# Designing a minibinder for an AlpA family regulator

The target is an AlpA family phage regulatory protein from Sphaerotilus, possibly a single domain of it. Its binding site spans helices, strands and loops, and mixes positively charged side chains with polar and hydrophobic ones.

Target sequence: MVSNTHPQATATPAPAEAKPDRLIRLAEVETLTGLKKSSLYNLLRAGKFVKPVRLSSRCTAWSYAAVQAWIQARITEAEAQQ

Starting minibinder, 90 residues: MSKIIENLQSAINIVAYQLEMQESPKVQKVLSQLYTLLAPELIKLYKKHKKPSPSTKKTVKKVKKVLKKLDDISDDVIDAVDDFIDAVEN

Folding the sequences together gives this model.
């Protein structure tokens, strides 16, 4: 949606602009980014990927919204360097 | 062979990341044992032109034993290590 013209967009409750987030596991992160787990964890160790959420000692997950934002940032960077 | 190397690299990277996180002493010990077993194996596989050796199968046996010590290990670690094991055994 491309709406930037009127104050009524500011009257819209913030939840309507904030898409519902969800937690995703490593396999879905691989699918979304196209990166293998070895690459994803190399980026994590370098501080260059979304920090995961520790749900328990066994369960690590990522914010779907944060991963999508990371992907978009990479696309934007690539376009700016053309 | 590249599947064995790739799965081993994934396991090493995930274990290394978890070691950098401040886990409980018991978890840290198990992760350290896994790293100590897995990391040198990658070097050996490259030196032998990516061919598994009898030492690779011996390492897999030790890794299985270490994994049984604690059920509090991250599923990402377990899955990556299992993928490496499966690649070696198949």

All structures and outcomes here are computed predictions, judged at the binding interface, and none is measured. Each design makes replacements in the best design so far and is compared with it; only improvements are carried forward. Target residues are marked as such, and all others belong to the binder.

## Design 1

Problem: Do Y17E and D71E make binding tighter or looser than in the starting design?

Solution: Far looser, by prediction. Y17, in helix 1, lies against target Y41, L44, R45 and P52, while the backbone of loop residue D71 hydrogen-bonds to target R58. The variant cannot be placed reliably on the target. Putting a charge on a largely hydrophobic patch is a plausible cause, though the two replacements are not separated.

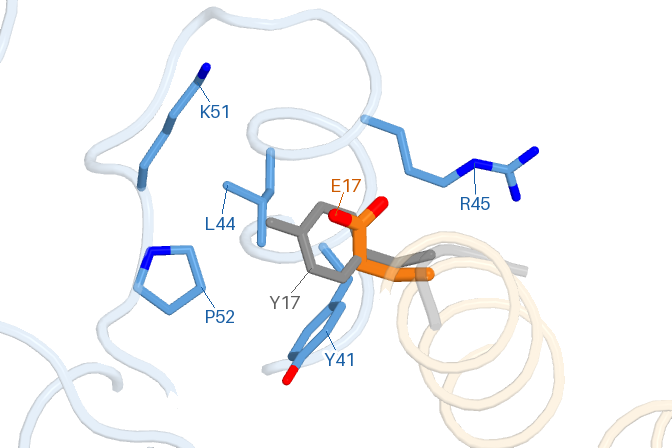
Y17E beside target Y41, L44, R45 and P52, with the old side chain gray, the new one orange and target residues blue. In every panel, a dashed line is a polar contact in that particular model; the text goes by what most predictions agree on, which may be fewer bonds.

## Design 2

Problem: Should E6G and E20I go into affinity maturation?

Solution: No; they seem to undermine predicted binding severely. These helix 1 glutamates form salt bridges, E6 with target K36 and E20 with target R45. G6 makes no lasting contact and I20 only grazes the arginine. New backbone hydrogen bonds to target S57 and R58 apparently cannot make up for the lost charge pairs.

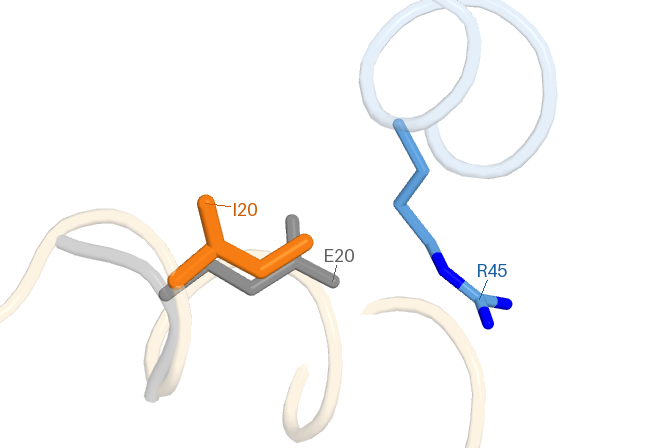
E20I beside target R45.

## Design 3

Problem: Do N13Q and Y17W make a better or a worse binder?

Solution: A worse one, as modelled. N13 hydrogen-bonds to target N42 and the backbone of target S38; the longer Q13 bonds to target R45 instead, and E20 stops resting against that arginine. W17 touches the same residues as the tyrosine. Either the rearranged bonds or the larger ring could be responsible.

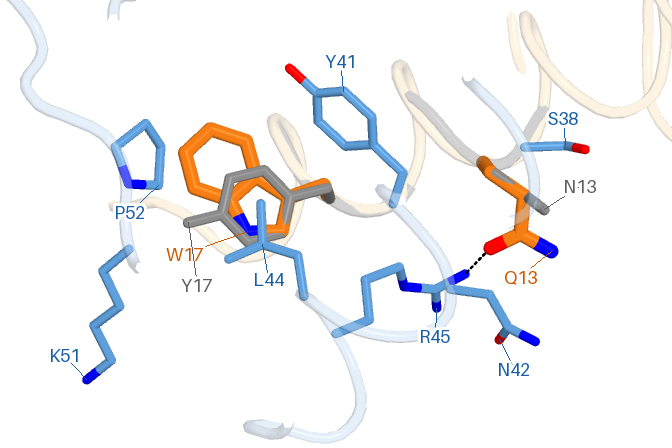
Y17W and N13Q among target S38, Y41, N42, L44, R45 and P52.

## Design 4

Problem: Does I14M tighten or loosen binding?

Solution: It is predicted to loosen it. I14, in helix 1, sits against target K37 and Y41. Methionine keeps both and reaches target L26, but D76 loses its hydrogen bond to target Y41 and takes over from D75 in pairing with target R25. A compact, branched side chain may fit here better than a long, flexible one.

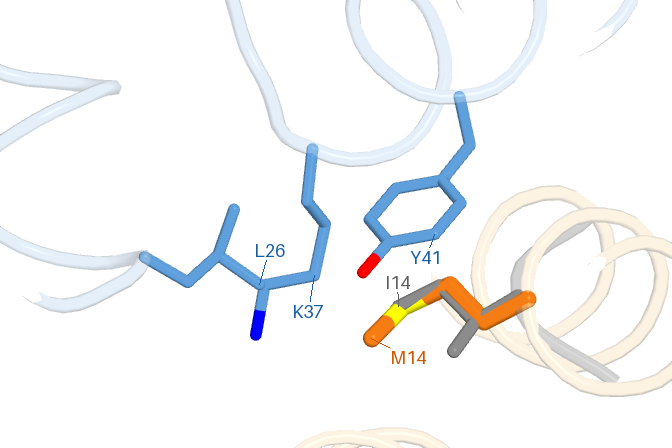
I14M with target L26, K37 and Y41.

## Design 5

Problem: Is S74D worth carrying forward?

Solution: Yes; it seems to boost predicted binding. Loop residue S74 only brushes target S57, R58 and T60, whereas aspartate forms a salt bridge with target R54 and a hydrogen bond to target T60. These apparently outweigh the loss of some E20 packing and of the salt bridges from E23 to target R54 and D75 to target R25. This becomes the best design so far.

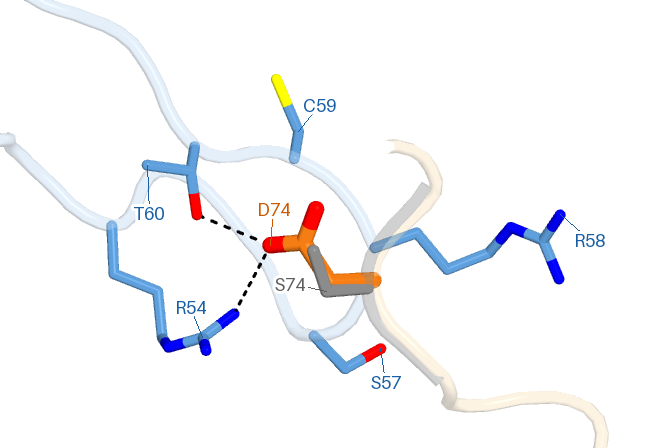
S74D near target R54, S57, R58 and T60.

## Design 6

Problem: Does A80Q improve or worsen the binder?

Solution: The predicted binder is much worse. A80, in helix 4, has no stable target contact. Glutamine lies against target K37 and hydrogen-bonds to it, but S10 and I14 both lose touch with that lysine. The new contact may come at the expense of helix 1's fit.

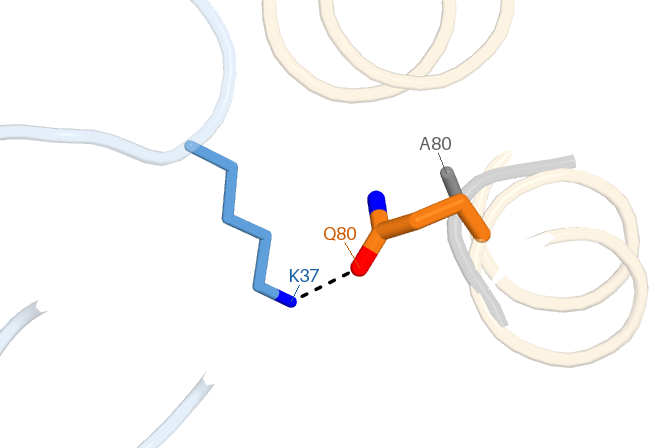
A80Q beside target K37.

## Design 7

Problem: Does the E20D variant bind more tightly or more loosely?

Solution: Neither; it is expected to bind about as well. Aspartate keeps the charge but is one carbon shorter, and the salt bridge to target R45 disappears. That bridge therefore seems dispensable here. E20 stays.

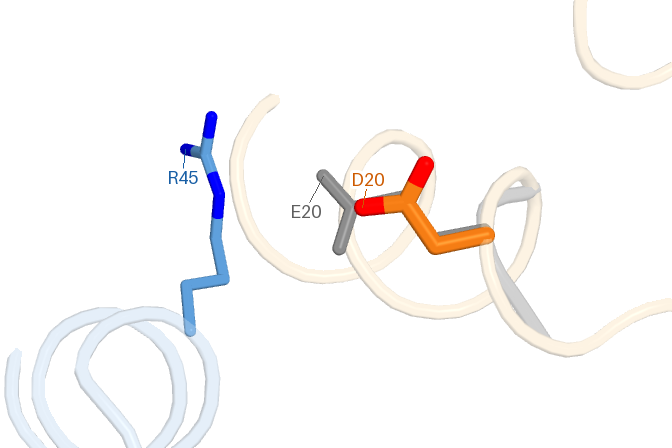
E20D beside target R45.

## Design 8

Problem: Should N13G and D76Y be adopted?

Solution: No; modelled binding falls sharply. N13 hydrogen-bonds to target S38 and N42, and D76, in helix 4, rests against target L26. No dependable complex emerges for the variant, so contacts cannot settle the cause. Glycine may loosen helix 1 as well as removing those bonds, or tyrosine may be too bulky.

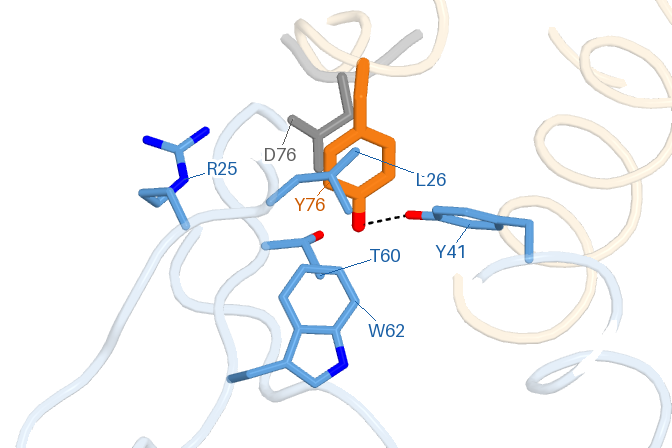
D76Y among target R25, L26, Y41, T60 and W62.

## Design 9

Problem: Does S10Q give a better or a worse binder?

Solution: A far worse one, by prediction. S10, in helix 1, nestles against target K37 and S38 and hydrogen-bonds to the latter's backbone. Glutamine keeps the packing but not the bond, and E6 and N13 also lose their bonds to target S38. Despite gains around target T60, the longer side chain may be wedging helix 1 out of position.

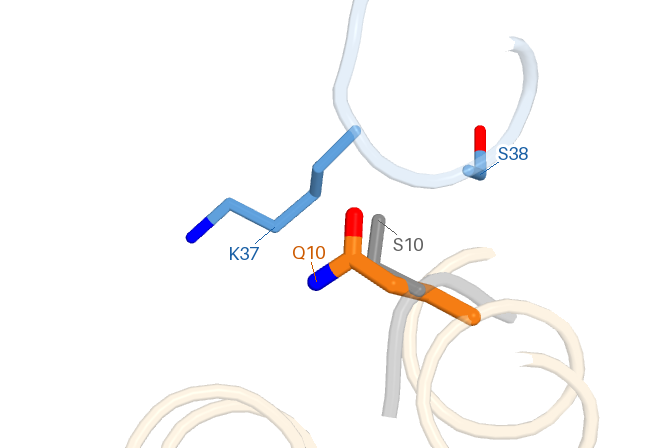
S10Q against target K37 and S38.

## Design 10

Problem: Is binding tighter or looser with Y17L and D74E?

Solution: Much looser, as computed. Leucine removes the aromatic ring from the patch around target Y41, and glutamate lengthens the side chain that engages target R54 and T60. The variant has no trustworthy bound position. Keeping hydrophobicity and charge is apparently not enough, though either replacement could be at fault.

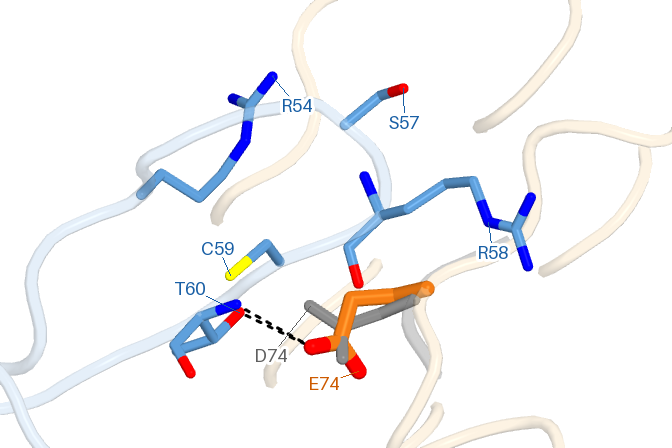
D74E near target R54, S57, R58 and T60.

## Design 11

Problem: Do D74Y and D75N belong in affinity maturation?

Solution: No; they greatly weaken predicted binding. D74 forms a salt bridge with target R54, and D75, in helix 4, forms one with target R58. Both charges go, and the variant finds no convincing placement. Lost attraction to these arginines or the bulk of tyrosine could explain it.

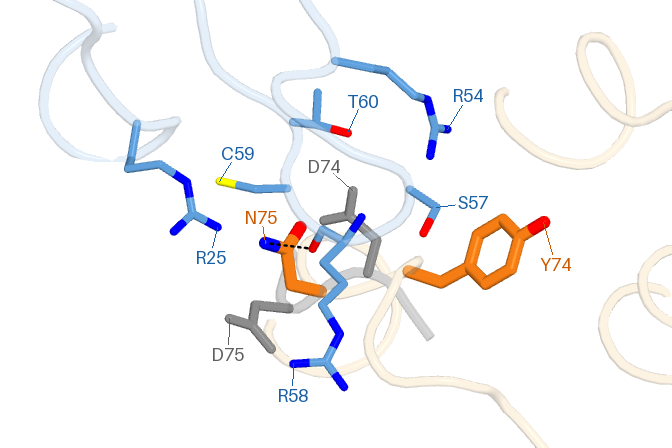
D75N and D74Y near target R25, R54, R58 and T60.

## Design 12

Problem: Do Q22L and D75N leave the binder better or worse?

Solution: Neither; it stays comparable in the prediction, and neither is kept. Loop position 22 only skims target R54 before and after. N75 loses the salt bridge to target R58 but retains its packing and backbone hydrogen bond there. This tolerance points toward D74Y as the larger problem in design 11.

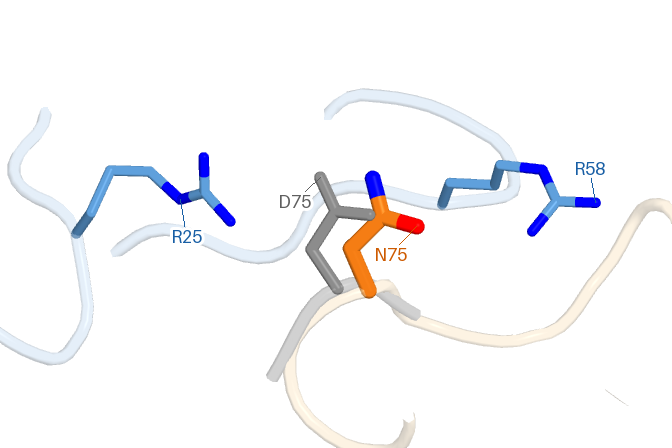
D75N with target R25 and R58.

## Design 13

Problem: Does D76L strengthen or weaken binding?

Solution: Neither; computed binding is about the same. Aspartate touches target L26, and the hydrophobic leucine also reaches target T60 and W62. Meanwhile helix 1 trades contacts, with S10 and I14 leaving target K37, so gains and losses may cancel. D76 stays.

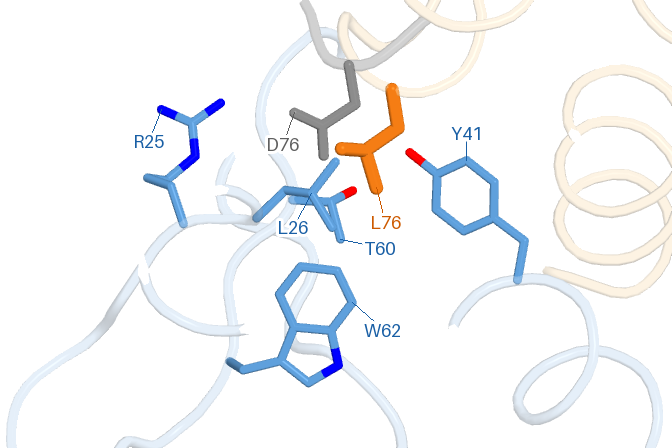
D76L among target L26, Y41, T60 and W62.

## Design 14

Problem: Should S10G and I73L be carried forward?

Solution: Yes; together they seem to strengthen modelled binding. G10 gives up serine's hydrogen bond and only lightly touches target K37 and S38, while loop residue 73 remains at the fringe of target S57 and R58. The contacts do not explain the gain. Glycine might ease a close fit, but neither replacement is tested alone. Both join S74D in the best design so far.

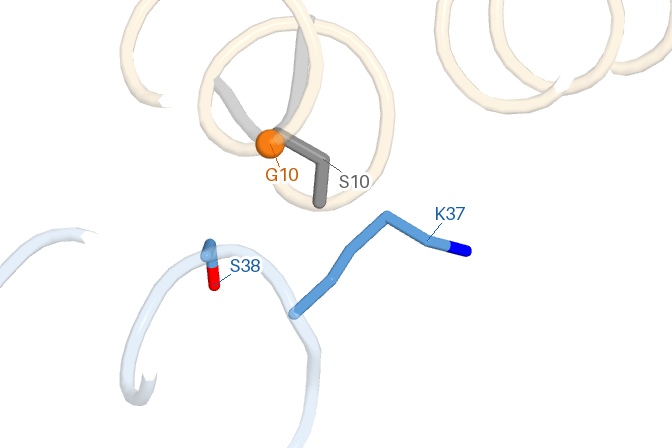
S10G beside target K37 and S38.

## Design 15

Problem: Is the binder better or worse with K29A and A80Q?

Solution: Far worse, as modelled. Position 29, in helix 2, has no persistent target contact in either form. Q80 presses on target K37, which alanine only grazes. N13 gains contacts, but E6 and Q9 lose theirs with target S38, and E20 loses its salt bridge. The resemblance to design 6 casts suspicion on A80Q.

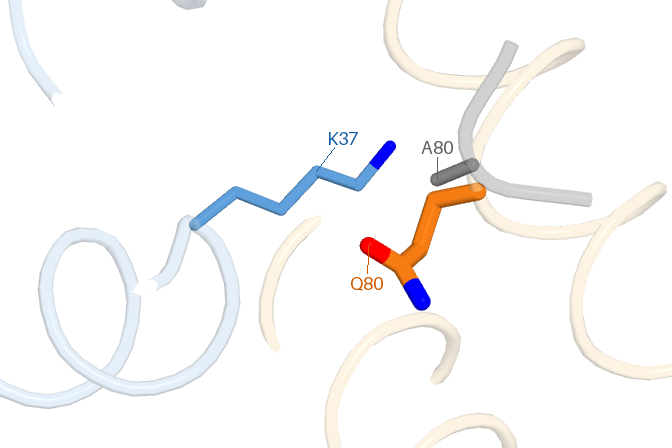
A80Q with target K37.

## Design 16

Problem: With D74, G10 and L73 in place, does I14M tighten or loosen binding?

Solution: Predicted binding is again looser. Isoleucine contacts target K37 and Y41, whereas methionine now keeps only the tyrosine. The same outcome in two backgrounds suggests that shape matters here as well as hydrophobicity.

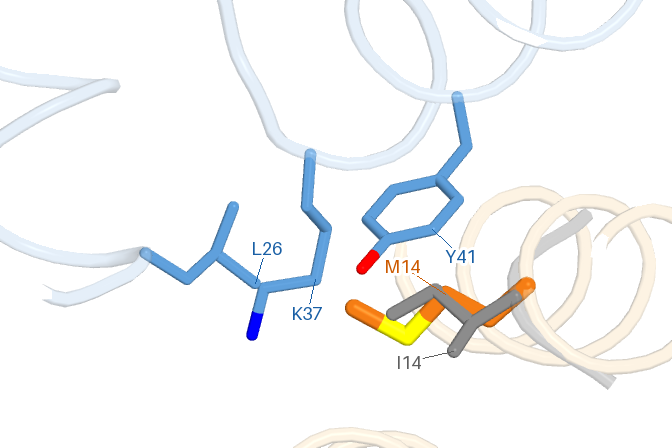
I14M near target L26, K37 and Y41.

## Design 17

Problem: Should E6Y go into affinity maturation?

Solution: No; it is expected to undermine binding badly. E6 lies along target K36 and hydrogen-bonds to target S38, while tyrosine manages only a glancing contact with that serine. A flexible acid probably suits this polar, positive edge better than a neutral ring, which also fits design 2.

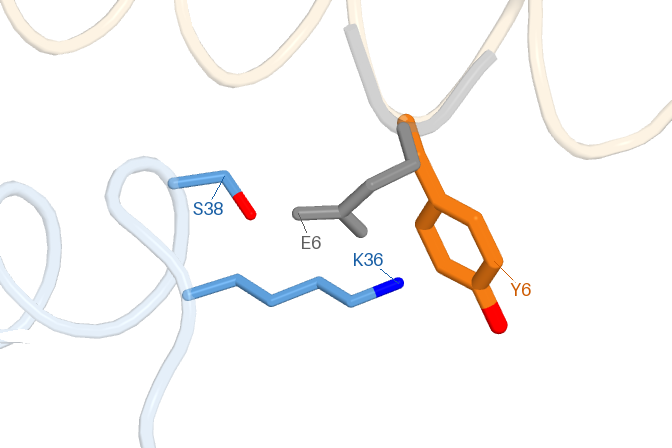
E6Y beside target K36 and S38.

## Design 18

Problem: Does A80Q alone improve or worsen the best design so far?

Solution: It makes a much worse predicted binder. Alanine's slight contact with target K37 becomes close packing. E6 gains a salt bridge to target K36, but the contacts of E6 and Q9 with target S38 and of E20 with target R45 are lost again. A80Q therefore seems sufficient to explain design 15.

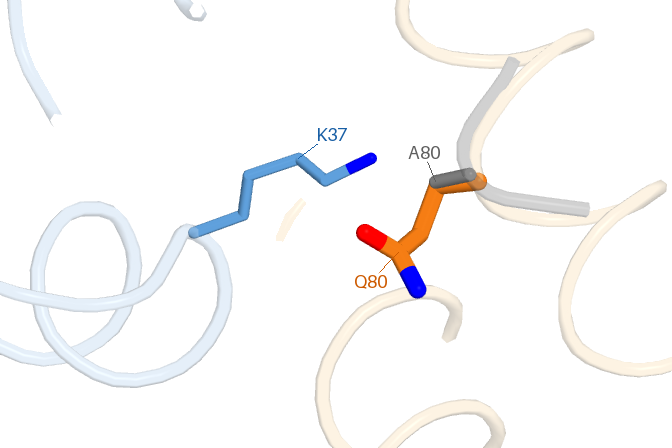
A80Q next to target K37.

## Design 19

Problem: Do Q9K and A80Q together give tighter or looser binding?

Solution: Far looser, by prediction. Q9, in helix 1, rests against target S38, but lysine finds no steady partner, perhaps because the nearby surface is also positive. Q80 again packs against target K37, and E20 loses its salt bridge. Q9K does not rescue A80Q, and its own effect is unresolved.

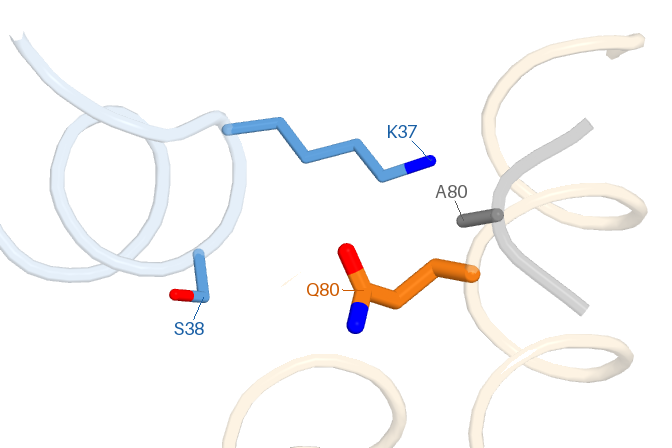
A80Q with target K37 and S38.

## The resulting binder

The best overall is design 14, which carries S10G, I73L and S74D. It is predicted to bind far better than the starting design, and its interface is modelled with confidence.

Final sequence: MSKIIENLQGAINIVAYQLEMQESPKVQKVLSQLYTLLAPELIKLYKKHKKPSPSTKKTVKKVKKVLKKLDDLDDDVIDAVDDFIDAVEN

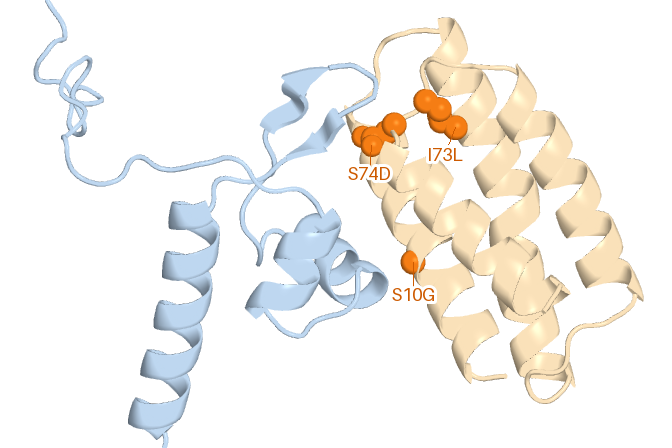
The whole final complex, with the target pale blue, the binder pale orange and side chains that differ from the start as orange spheres.

## What this target wants from a binder

The predictions favor an interface in two parts. Along helix 1, they favor an acid at position 6 beside target K36 and S38, branched isoleucine at 14 against target K37 and Y41, and a small residue at 10. Asparagine at 13, bonding to the backbone of target S38, and tyrosine at 17, covering target Y41, L44, R45 and P52, also look worth keeping, although both are only replaced in pairs with other changes.

The second part is helix 4 and the loop before it. Here the predictions favor aspartate at 74, which hydrogen-bonds to target T60. Its salt bridge to target R54 appears in design 5 but not in the final complex. Backbone hydrogen bonds hold target S57 and R58, and D83 pairs with target K37. There is some latitude: E20D, D76L and the pair Q22L and D75N leave predicted binding about unchanged.

The predictions disfavor glutamine at 10 or 80, methionine at 14 and tyrosine at 6, and, less certainly, larger side chains at 74. A new contact is best judged by what happens to the rest of the interface, especially the fit of helix 1 against target K37 and S38.